# Designing a minibinder for a winged helix-turn-helix transcriptional regulator from Haloarculaceae

Target: MSTESSCSASEGDELQELPPSAKLVAKTLEYEGKLTQSQLSESTLLPIRTVRSALRTLEENDIVIARLSTMDARQQVYSLNIESN

Starting binder: GSDDDDDEELIRILGALKKLLDKGMPPEDILDLIDEALDELKRRGSAAYAEALKMAEEIYEKIAKKR

All structures and binding effects here are computed rather than measured, and they may be mistaken.

## Step 1

Binder Ala16 changes to Met, and Pro26 to Phe. Ala16, in helix 1, packs against target Thr44 and Leu45; Pro26, in the following loop, rests on target Tyr31.

This variant is predicted to bind far less tightly than the starting design, which remains the running best. No reliable pose emerges. Methionine may crowd a site suited to alanine, although phenylalanine could also be responsible.

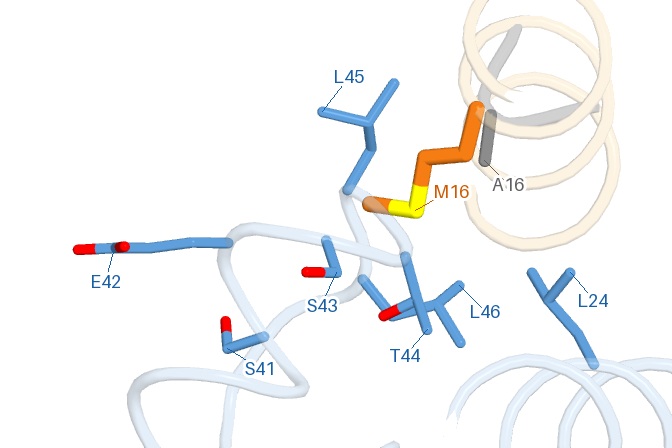
Ala16 to Met near target Thr44 and Leu45, with the old side chain gray, the new one orange and target residues blue. These views use one predicted model apiece and draw its polar contacts as dashes; some don't hold up in repeat predictions, and the text doesn't count them.

## Step 2

Binder Lys23 changes to Arg, and Pro26 to Gln. Lys23, in helix 1, forms a salt bridge with target Glu32, while Pro26 touches target Tyr31.

Little effect on affinity is expected, and the running best stands. Arg23 preserves the bridge, and Gln26 hydrogen-bonds to Tyr31 through its backbone, so the replacements probably do equivalent work.

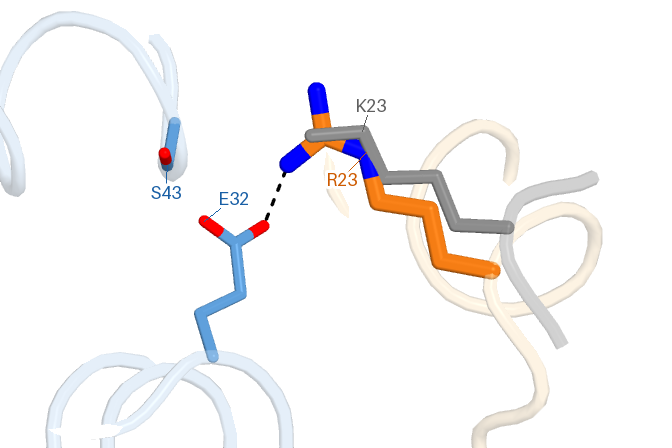
Lys23 to Arg, with target Glu32 and Ser43.

## Step 3

Binder Met25 changes to Glu, Pro26 to Met, and Asp29 to Gln. The two loop residues cover target Tyr31, with Met25 also reaching target Lys27. Asp29, in helix 2, salt-bridges to Lys27 and hydrogen-bonds to Tyr31.

Under these changes, predicted binding is much worse, and they are dropped. The binder cannot be placed with confidence, perhaps because a charge replaces methionine's nonpolar packing.

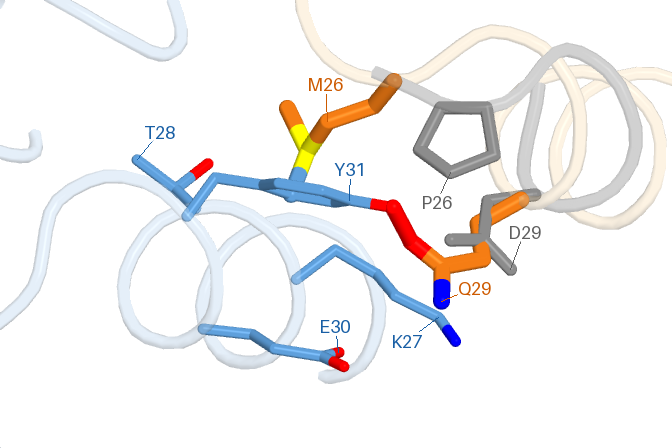
Asp29 to Gln and Pro26 to Met, near target Lys27 and Tyr31.

## Step 4

Binder Leu20 changes to Asn, and Met25 to Lys. Leu20, in helix 1, grazes target Leu24, Thr28 and Glu32; Met25 lies against target Lys27 and Tyr31.

The variant is predicted to bind far more weakly than the running best and is discarded. Its pose is uncertain. Both changes make hydrophobic positions polar, and Lys25 might also repel Lys27.

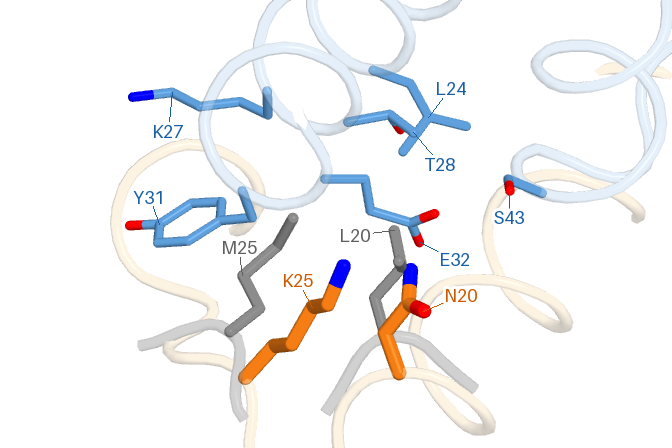
Met25 to Lys and Leu20 to Asn, overlaid on the earlier pose near target Leu24, Lys27 and Tyr31.

## Step 5

Binder Asp5 changes to Tyr, and Asp29 to Asn. Asp5, in the N-terminal loop, has no steady target contact; Asp29 bonds with target Lys27 and Tyr31.

The expected effect on affinity is negligible, so neither is kept. Tyr5 packs on target Pro20, while Asn29 only brushes Lys27 and Glu30. Gain and loss may cancel, or both may matter little.

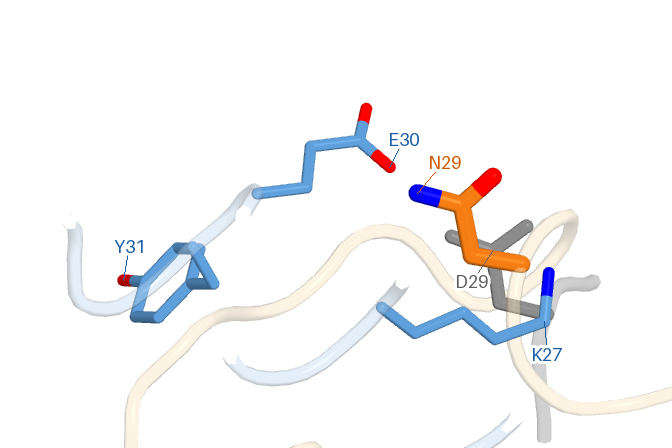
Asp29 to Asn, with target Lys27, Glu30 and Tyr31.

## Step 6

Binder Pro26 changes to Arg, and Glu36 to Leu. Pro26 contacts target Tyr31; Glu36, in helix 2, packs and salt-bridges with target Lys23.

With this pair, modelled binding is essentially unaffected, and the running best holds. Arg26 makes a backbone hydrogen bond to Tyr31. Leu36 packs on target Pro20 and Lys23, possibly compensating for the lost bridge.

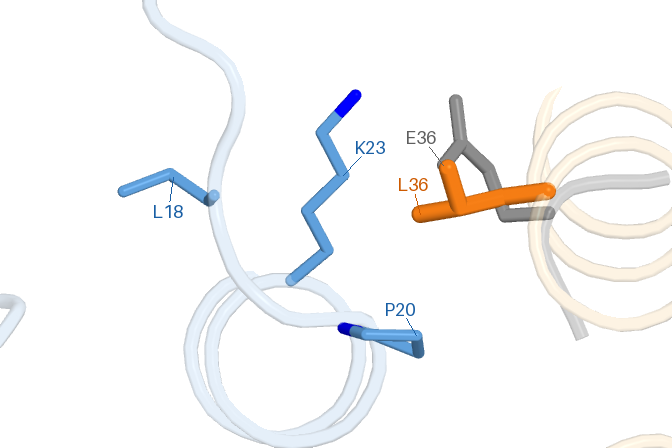
Glu36 to Leu, near target Pro20 and Lys23.

## Step 7

Binder Asp5 changes to Val, and Ile13 to Met. Asp5 has no lasting contact, whereas Ile13, in helix 1, sits against target Pro20, Ser21 and Leu24.

This variant is predicted to bind more tightly and becomes the running best. Met13 additionally reaches target Leu46, and Val5 skims target Ser21 and Thr50. Binder Glu9 shifts its packing from Thr50 to Leu46 and Pro47, which binder Arg12 leaves. Flexible methionine may fill this hydrophobic patch better, though its contribution is not isolated.

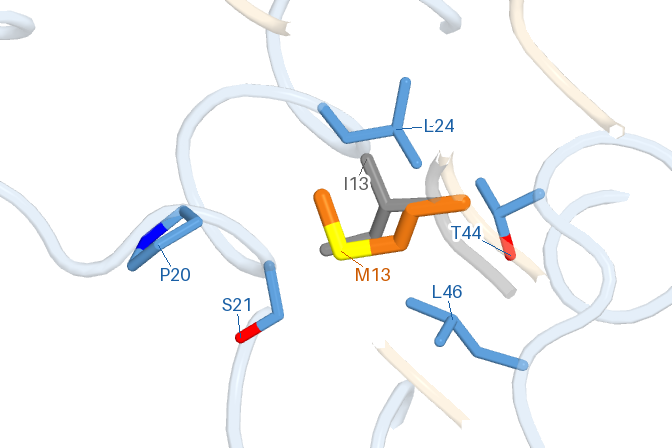
Ile13 to Met, among target Pro20, Ser21, Leu24 and Leu46.

## Step 8

Binder Leu20 changes to Ile, Met25 to Ile, and Glu36 to Ile. Leu20 lightly touches target Leu24, Thr28, Glu32 and Ser43; Met25 packs on target Lys27; Glu36 pairs with target Lys23.

The computed effect on affinity is strongly detrimental, and the changes are abandoned. No dependable pose is found. Positions 20 and 25 remain hydrophobic, so shape may matter: isoleucine branches close to the backbone.

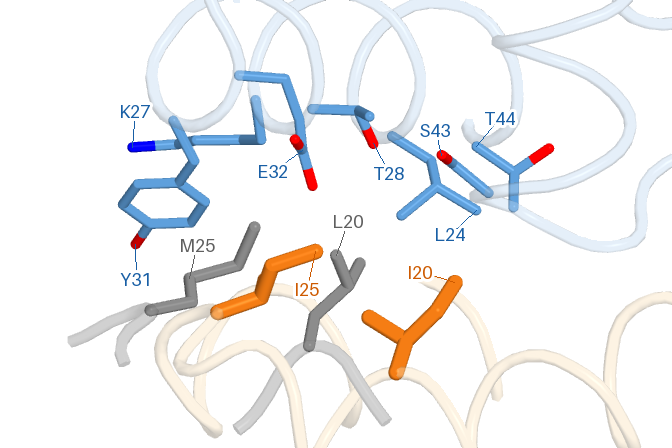
Met25 to Ile and Leu20 to Ile, near target Leu24, Lys27 and Tyr31.

## Step 9

In helix 2, binder Leu33 changes to Met, and Glu36 to Tyr. Leu33 packs against target Lys23, Leu24 and Lys27; Glu36 bridges to Lys23.

Under these changes, predicted binding is far worse, leaving the running best in place. The complex has no trustworthy arrangement. Since Leu36 was tolerated, tyrosine's bulk or the loss of Leu33 seems likelier to be responsible than the missing charge.

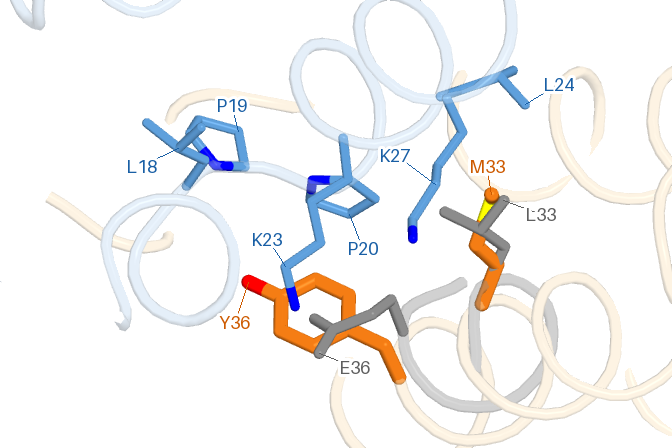
Leu33 to Met and Glu36 to Tyr, near target Pro20, Lys23 and Leu24.

## Step 10

In helix 1, binder Arg12 changes to Leu, and Met13 to Leu. Arg12 lies on target Leu45; Met13 spans target Pro20, Ser21, Leu24 and Leu46.

The variant is expected to bind much less tightly and is set aside. Leu12 scarcely meets Thr44 and Leu45, and Leu13 retains only Pro20 and Leu24. Binder Glu9 loses Leu46, and binder Leu33 loses target Lys27. The leucines seem to lack the necessary reach.

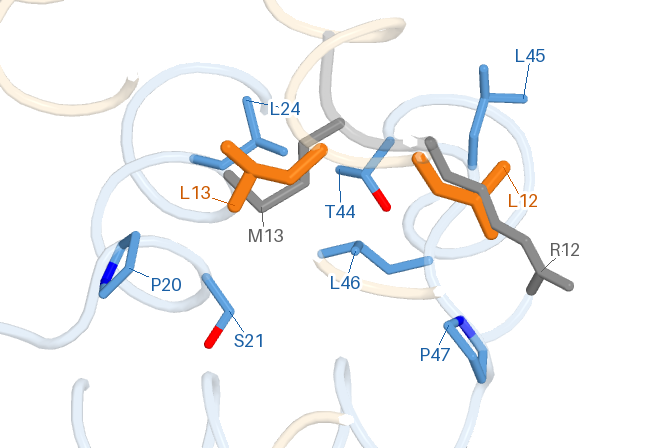
Met13 to Leu and Arg12 to Leu, near target Leu24, Leu45 and Leu46.

## Step 11

Binder Gly1 changes to Ser, and Glu36 to Asp. The terminal glycine grazes target Pro19; Glu36 packs and pairs with target Lys23.

The predicted effect on affinity is beneficial, making this the running best. Ser1 has no steady contact. Asp36 keeps the bridge and adds packing on target Pro20, while binder Asp32 gains a bridge to Lys23. The shorter acid may let two carboxylates share that lysine.

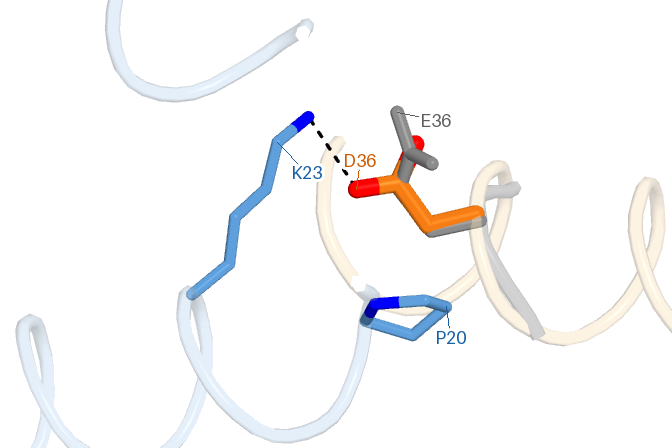
Glu36 to Asp, with target Pro20 and Lys23.

## Step 12

Binder Glu9 changes to Lys, Arg12 to Met, and Met25 to Gly. Glu9, in helix 1, packs on target Leu46 and Pro47, salt-bridges to Arg49 and hydrogen-bonds to Thr50. Arg12 packs on target Leu45 and bonds to its backbone; Met25 covers target Lys27 and Tyr31.

With these changes, modelled binding is much worse, and none is retained. No convincing pose results. Lys9 would plausibly repel Arg49, while glycine removes the loop's packing side chain.

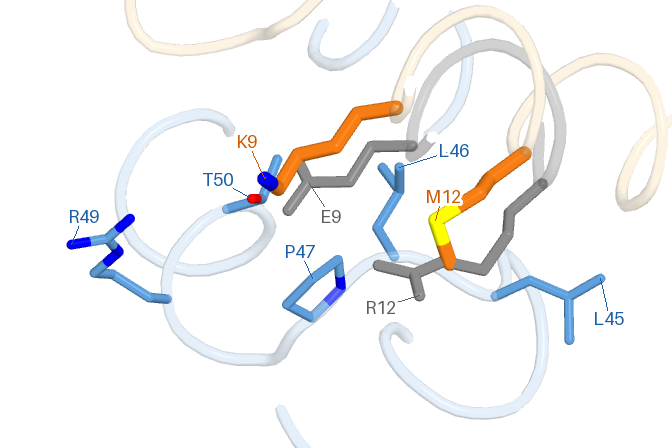
Glu9 to Lys and Arg12 to Met, near target Leu45, Arg49 and Thr50.

## Step 13

Binder Asp4 changes to Asn, Glu9 to Asp, and Ala16 to Gln. Asp4, in the N-terminal loop, brushes target Ser53; Glu9 engages target Leu46, Pro47, Arg49 and Thr50; Ala16 meets target Thr44 and Leu45.

This variant is predicted to bind far less tightly, so the running best stays. Asp9 keeps the same partners, Asn4 hydrogen-bonds to Ser53, and Gln16 adds a bond to the backbone of target Ser43. However, binder Met13 loses target Ser21 and Leu46. The new bonds may come at the expense of central packing.

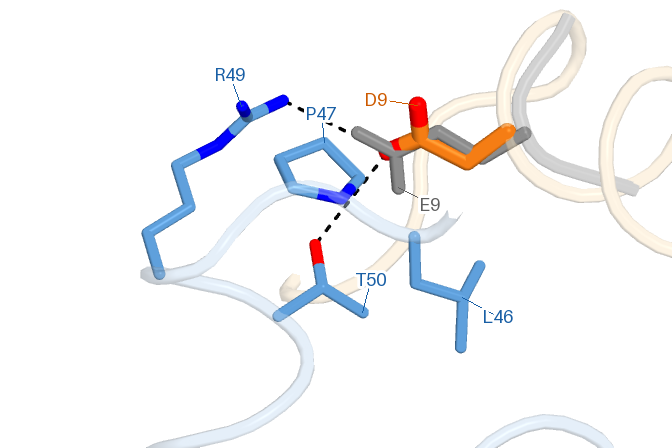
Glu9 to Asp, with target Leu46, Pro47, Arg49 and Thr50.

## Step 14

Binder Glu9 changes to His, and Asp36 to Gln. These acids form salt bridges with target Arg49 and Lys23, respectively.

The expected effect on affinity is severely detrimental, and the pair is rejected. The binder's placement becomes uncertain, probably because two separate charge pairs disappear together.

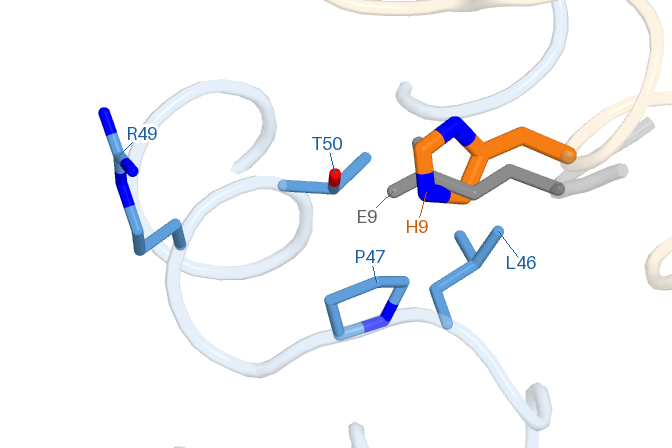
Glu9 to His, near target Arg49 and Thr50.

## Step 15

Binder Ser2 changes to Asp, and Asp29 to Thr. Ser2, in the N-terminal loop, has no steady contact. Asp29 bonds with target Lys27 and Tyr31 but lies near the like-charged target Glu30.

Under these changes, predicted binding is about the same, and the running best continues. Asp2 finds no partner, and Thr29 merely packs on Lys27. Relief from repulsion may offset the lost bonds.

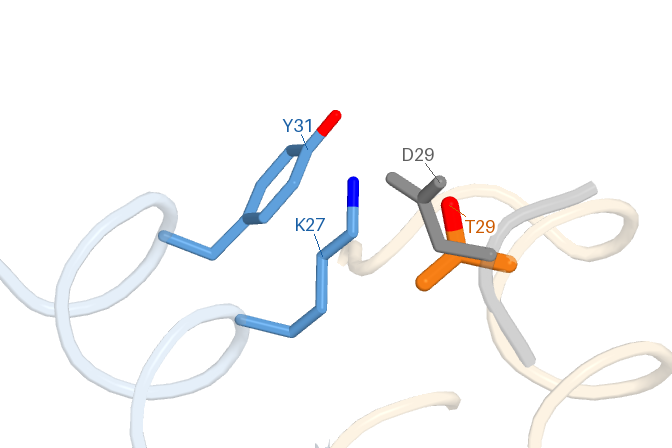
Asp29 to Thr, with target Lys27 and Tyr31.

## Step 16

Binder Ser2 changes to Asp, Leu10 to Phe, and Lys19 to Ile. Ser2 has no regular partner. In helix 1, Leu10 packs on target Pro20, and Lys19 grazes target Glu42 and Leu45.

The variant is predicted to bind more tightly and takes over as the running best. Asp2 packs on target Pro19, Pro20 and Ser21, hydrogen-bonding to the serine's side chain and backbone. Phe10 stays on Pro20, Ile19 skims Leu45, and binder Asp4 gains a backbone bond to target Arg49. Because Asp2 made no contact in step 15, its anchoring probably depends on the accompanying changes.

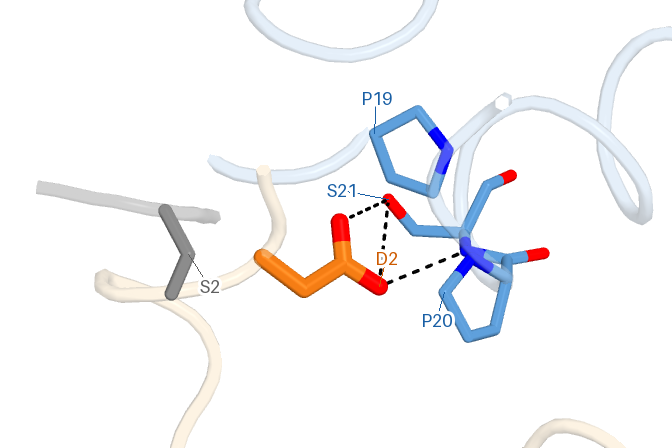
Ser2 to Asp beside target Pro19, Pro20 and Ser21, with the old binder overlaid on the new pose.

## Step 17

In helix 2, binder Glu28 changes to Ser, and Lys42 to Arg. Neither steadily touches the target.

No appreciable effect on affinity is expected, and neither is adopted. The replacements also remain clear of the target, which likely explains the result.

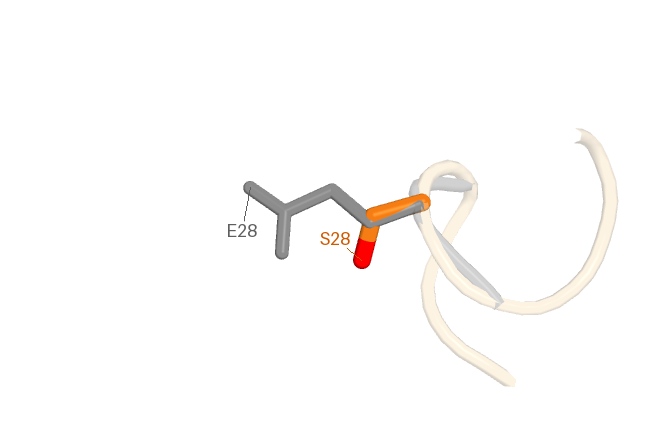
Glu28 to Ser, with no target residue near enough to draw.

## Step 18

Binder Ala16 changes to Gly, Leu17 to Ile, and Asp29 to Phe. Ala16 packs on target Thr44 and Leu45, its neighbor Leu17 grazes target Leu24, and Asp29 bonds with target Lys27 and Tyr31.

With this set, computed binding is far worse, and the running best is unchanged. Gly16 makes only glancing contact, Ile17 still grazes Leu24, and Phe29 packs on target Lys27, Glu30 and Tyr31. Binder Ile19 gains packing on Leu45, and binder Lys23 and Gly24 gain backbone bonds to Tyr31, but Asp2 loses target Pro20 and its bonds to Ser21. Glycine may loosen the helix and its fit.

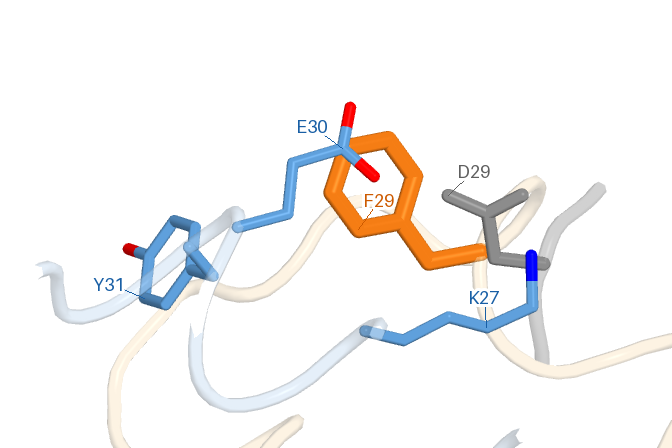
Asp29 to Phe, with target Lys27, Glu30 and Tyr31.

## Step 19

Binder Asp29 changes to Thr, and Glu61 to Arg. Asp29 engages target Lys27 and Tyr31 near Glu30; Glu61, in helix 3, has no steady contact.

This variant is predicted to bind about as tightly as the running best and is not kept. Thr29 packs only on Lys27, binder Leu33 loses that contact, and Arg61 finds no partner. Again, Asp29's bonds appear dispensable.

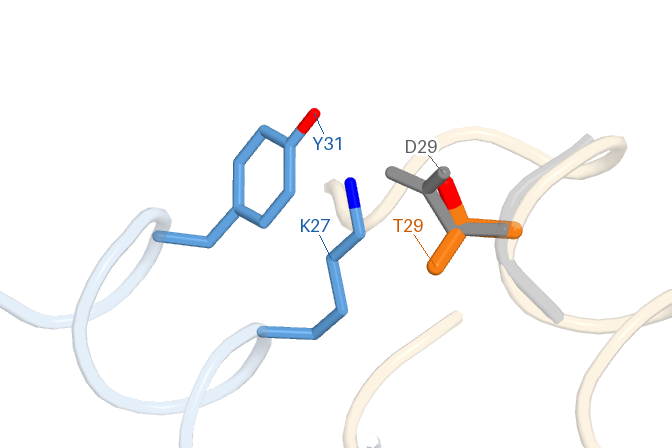
Asp29 to Thr, beside target Lys27 and Tyr31.

## What the target wants

The best design comes from step 16 and carries Ser1, Asp2, Val5, Phe10, Met13, Ile19 and Asp36. It has a confidently modelled interface and is predicted to bind far better than the start.

Final binder: SDDDVDDEEFIRMLGALKILLDKGMPPEDILDLIDDALDELKRRGSAAYAEALKMAEEIYEKIAKKR

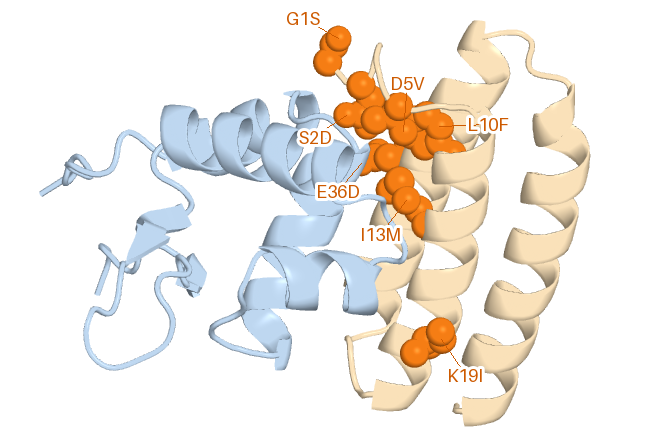
The final complex, with the target pale blue, the binder pale orange and side chains that differ from the start as orange spheres.

The predictions favor a closely fitted hydrophobic center: binder Met13 reaching from target Pro20 to Leu46, Phe10 on Pro20, small Ala16 against Thr44 and Leu45, and Leu33 on Leu24. Binder Arg12 lends its long side chain to target Leu45, Leu20 packs on target Glu32, and Met25 covers target Lys27 and Tyr31.

Around this center, they favor complementary polar groups: binder Asp6 and Glu9 at target Arg49, Asp32 and Asp36 at target Lys23, lysine or arginine at binder position 23 facing target Glu32, and Asp2 bonded to target Ser21. Binder position 26 tolerates glutamine or arginine, and position 29 tolerates asparagine or threonine.

The predictions disfavor enlarging or removing the side chain of binder Ala16, replacing Leu20 or Met25, shortening Met13 to leucine, and placing lysine or histidine at position 9. Each was tried only alongside other changes, so these cautions remain inferences.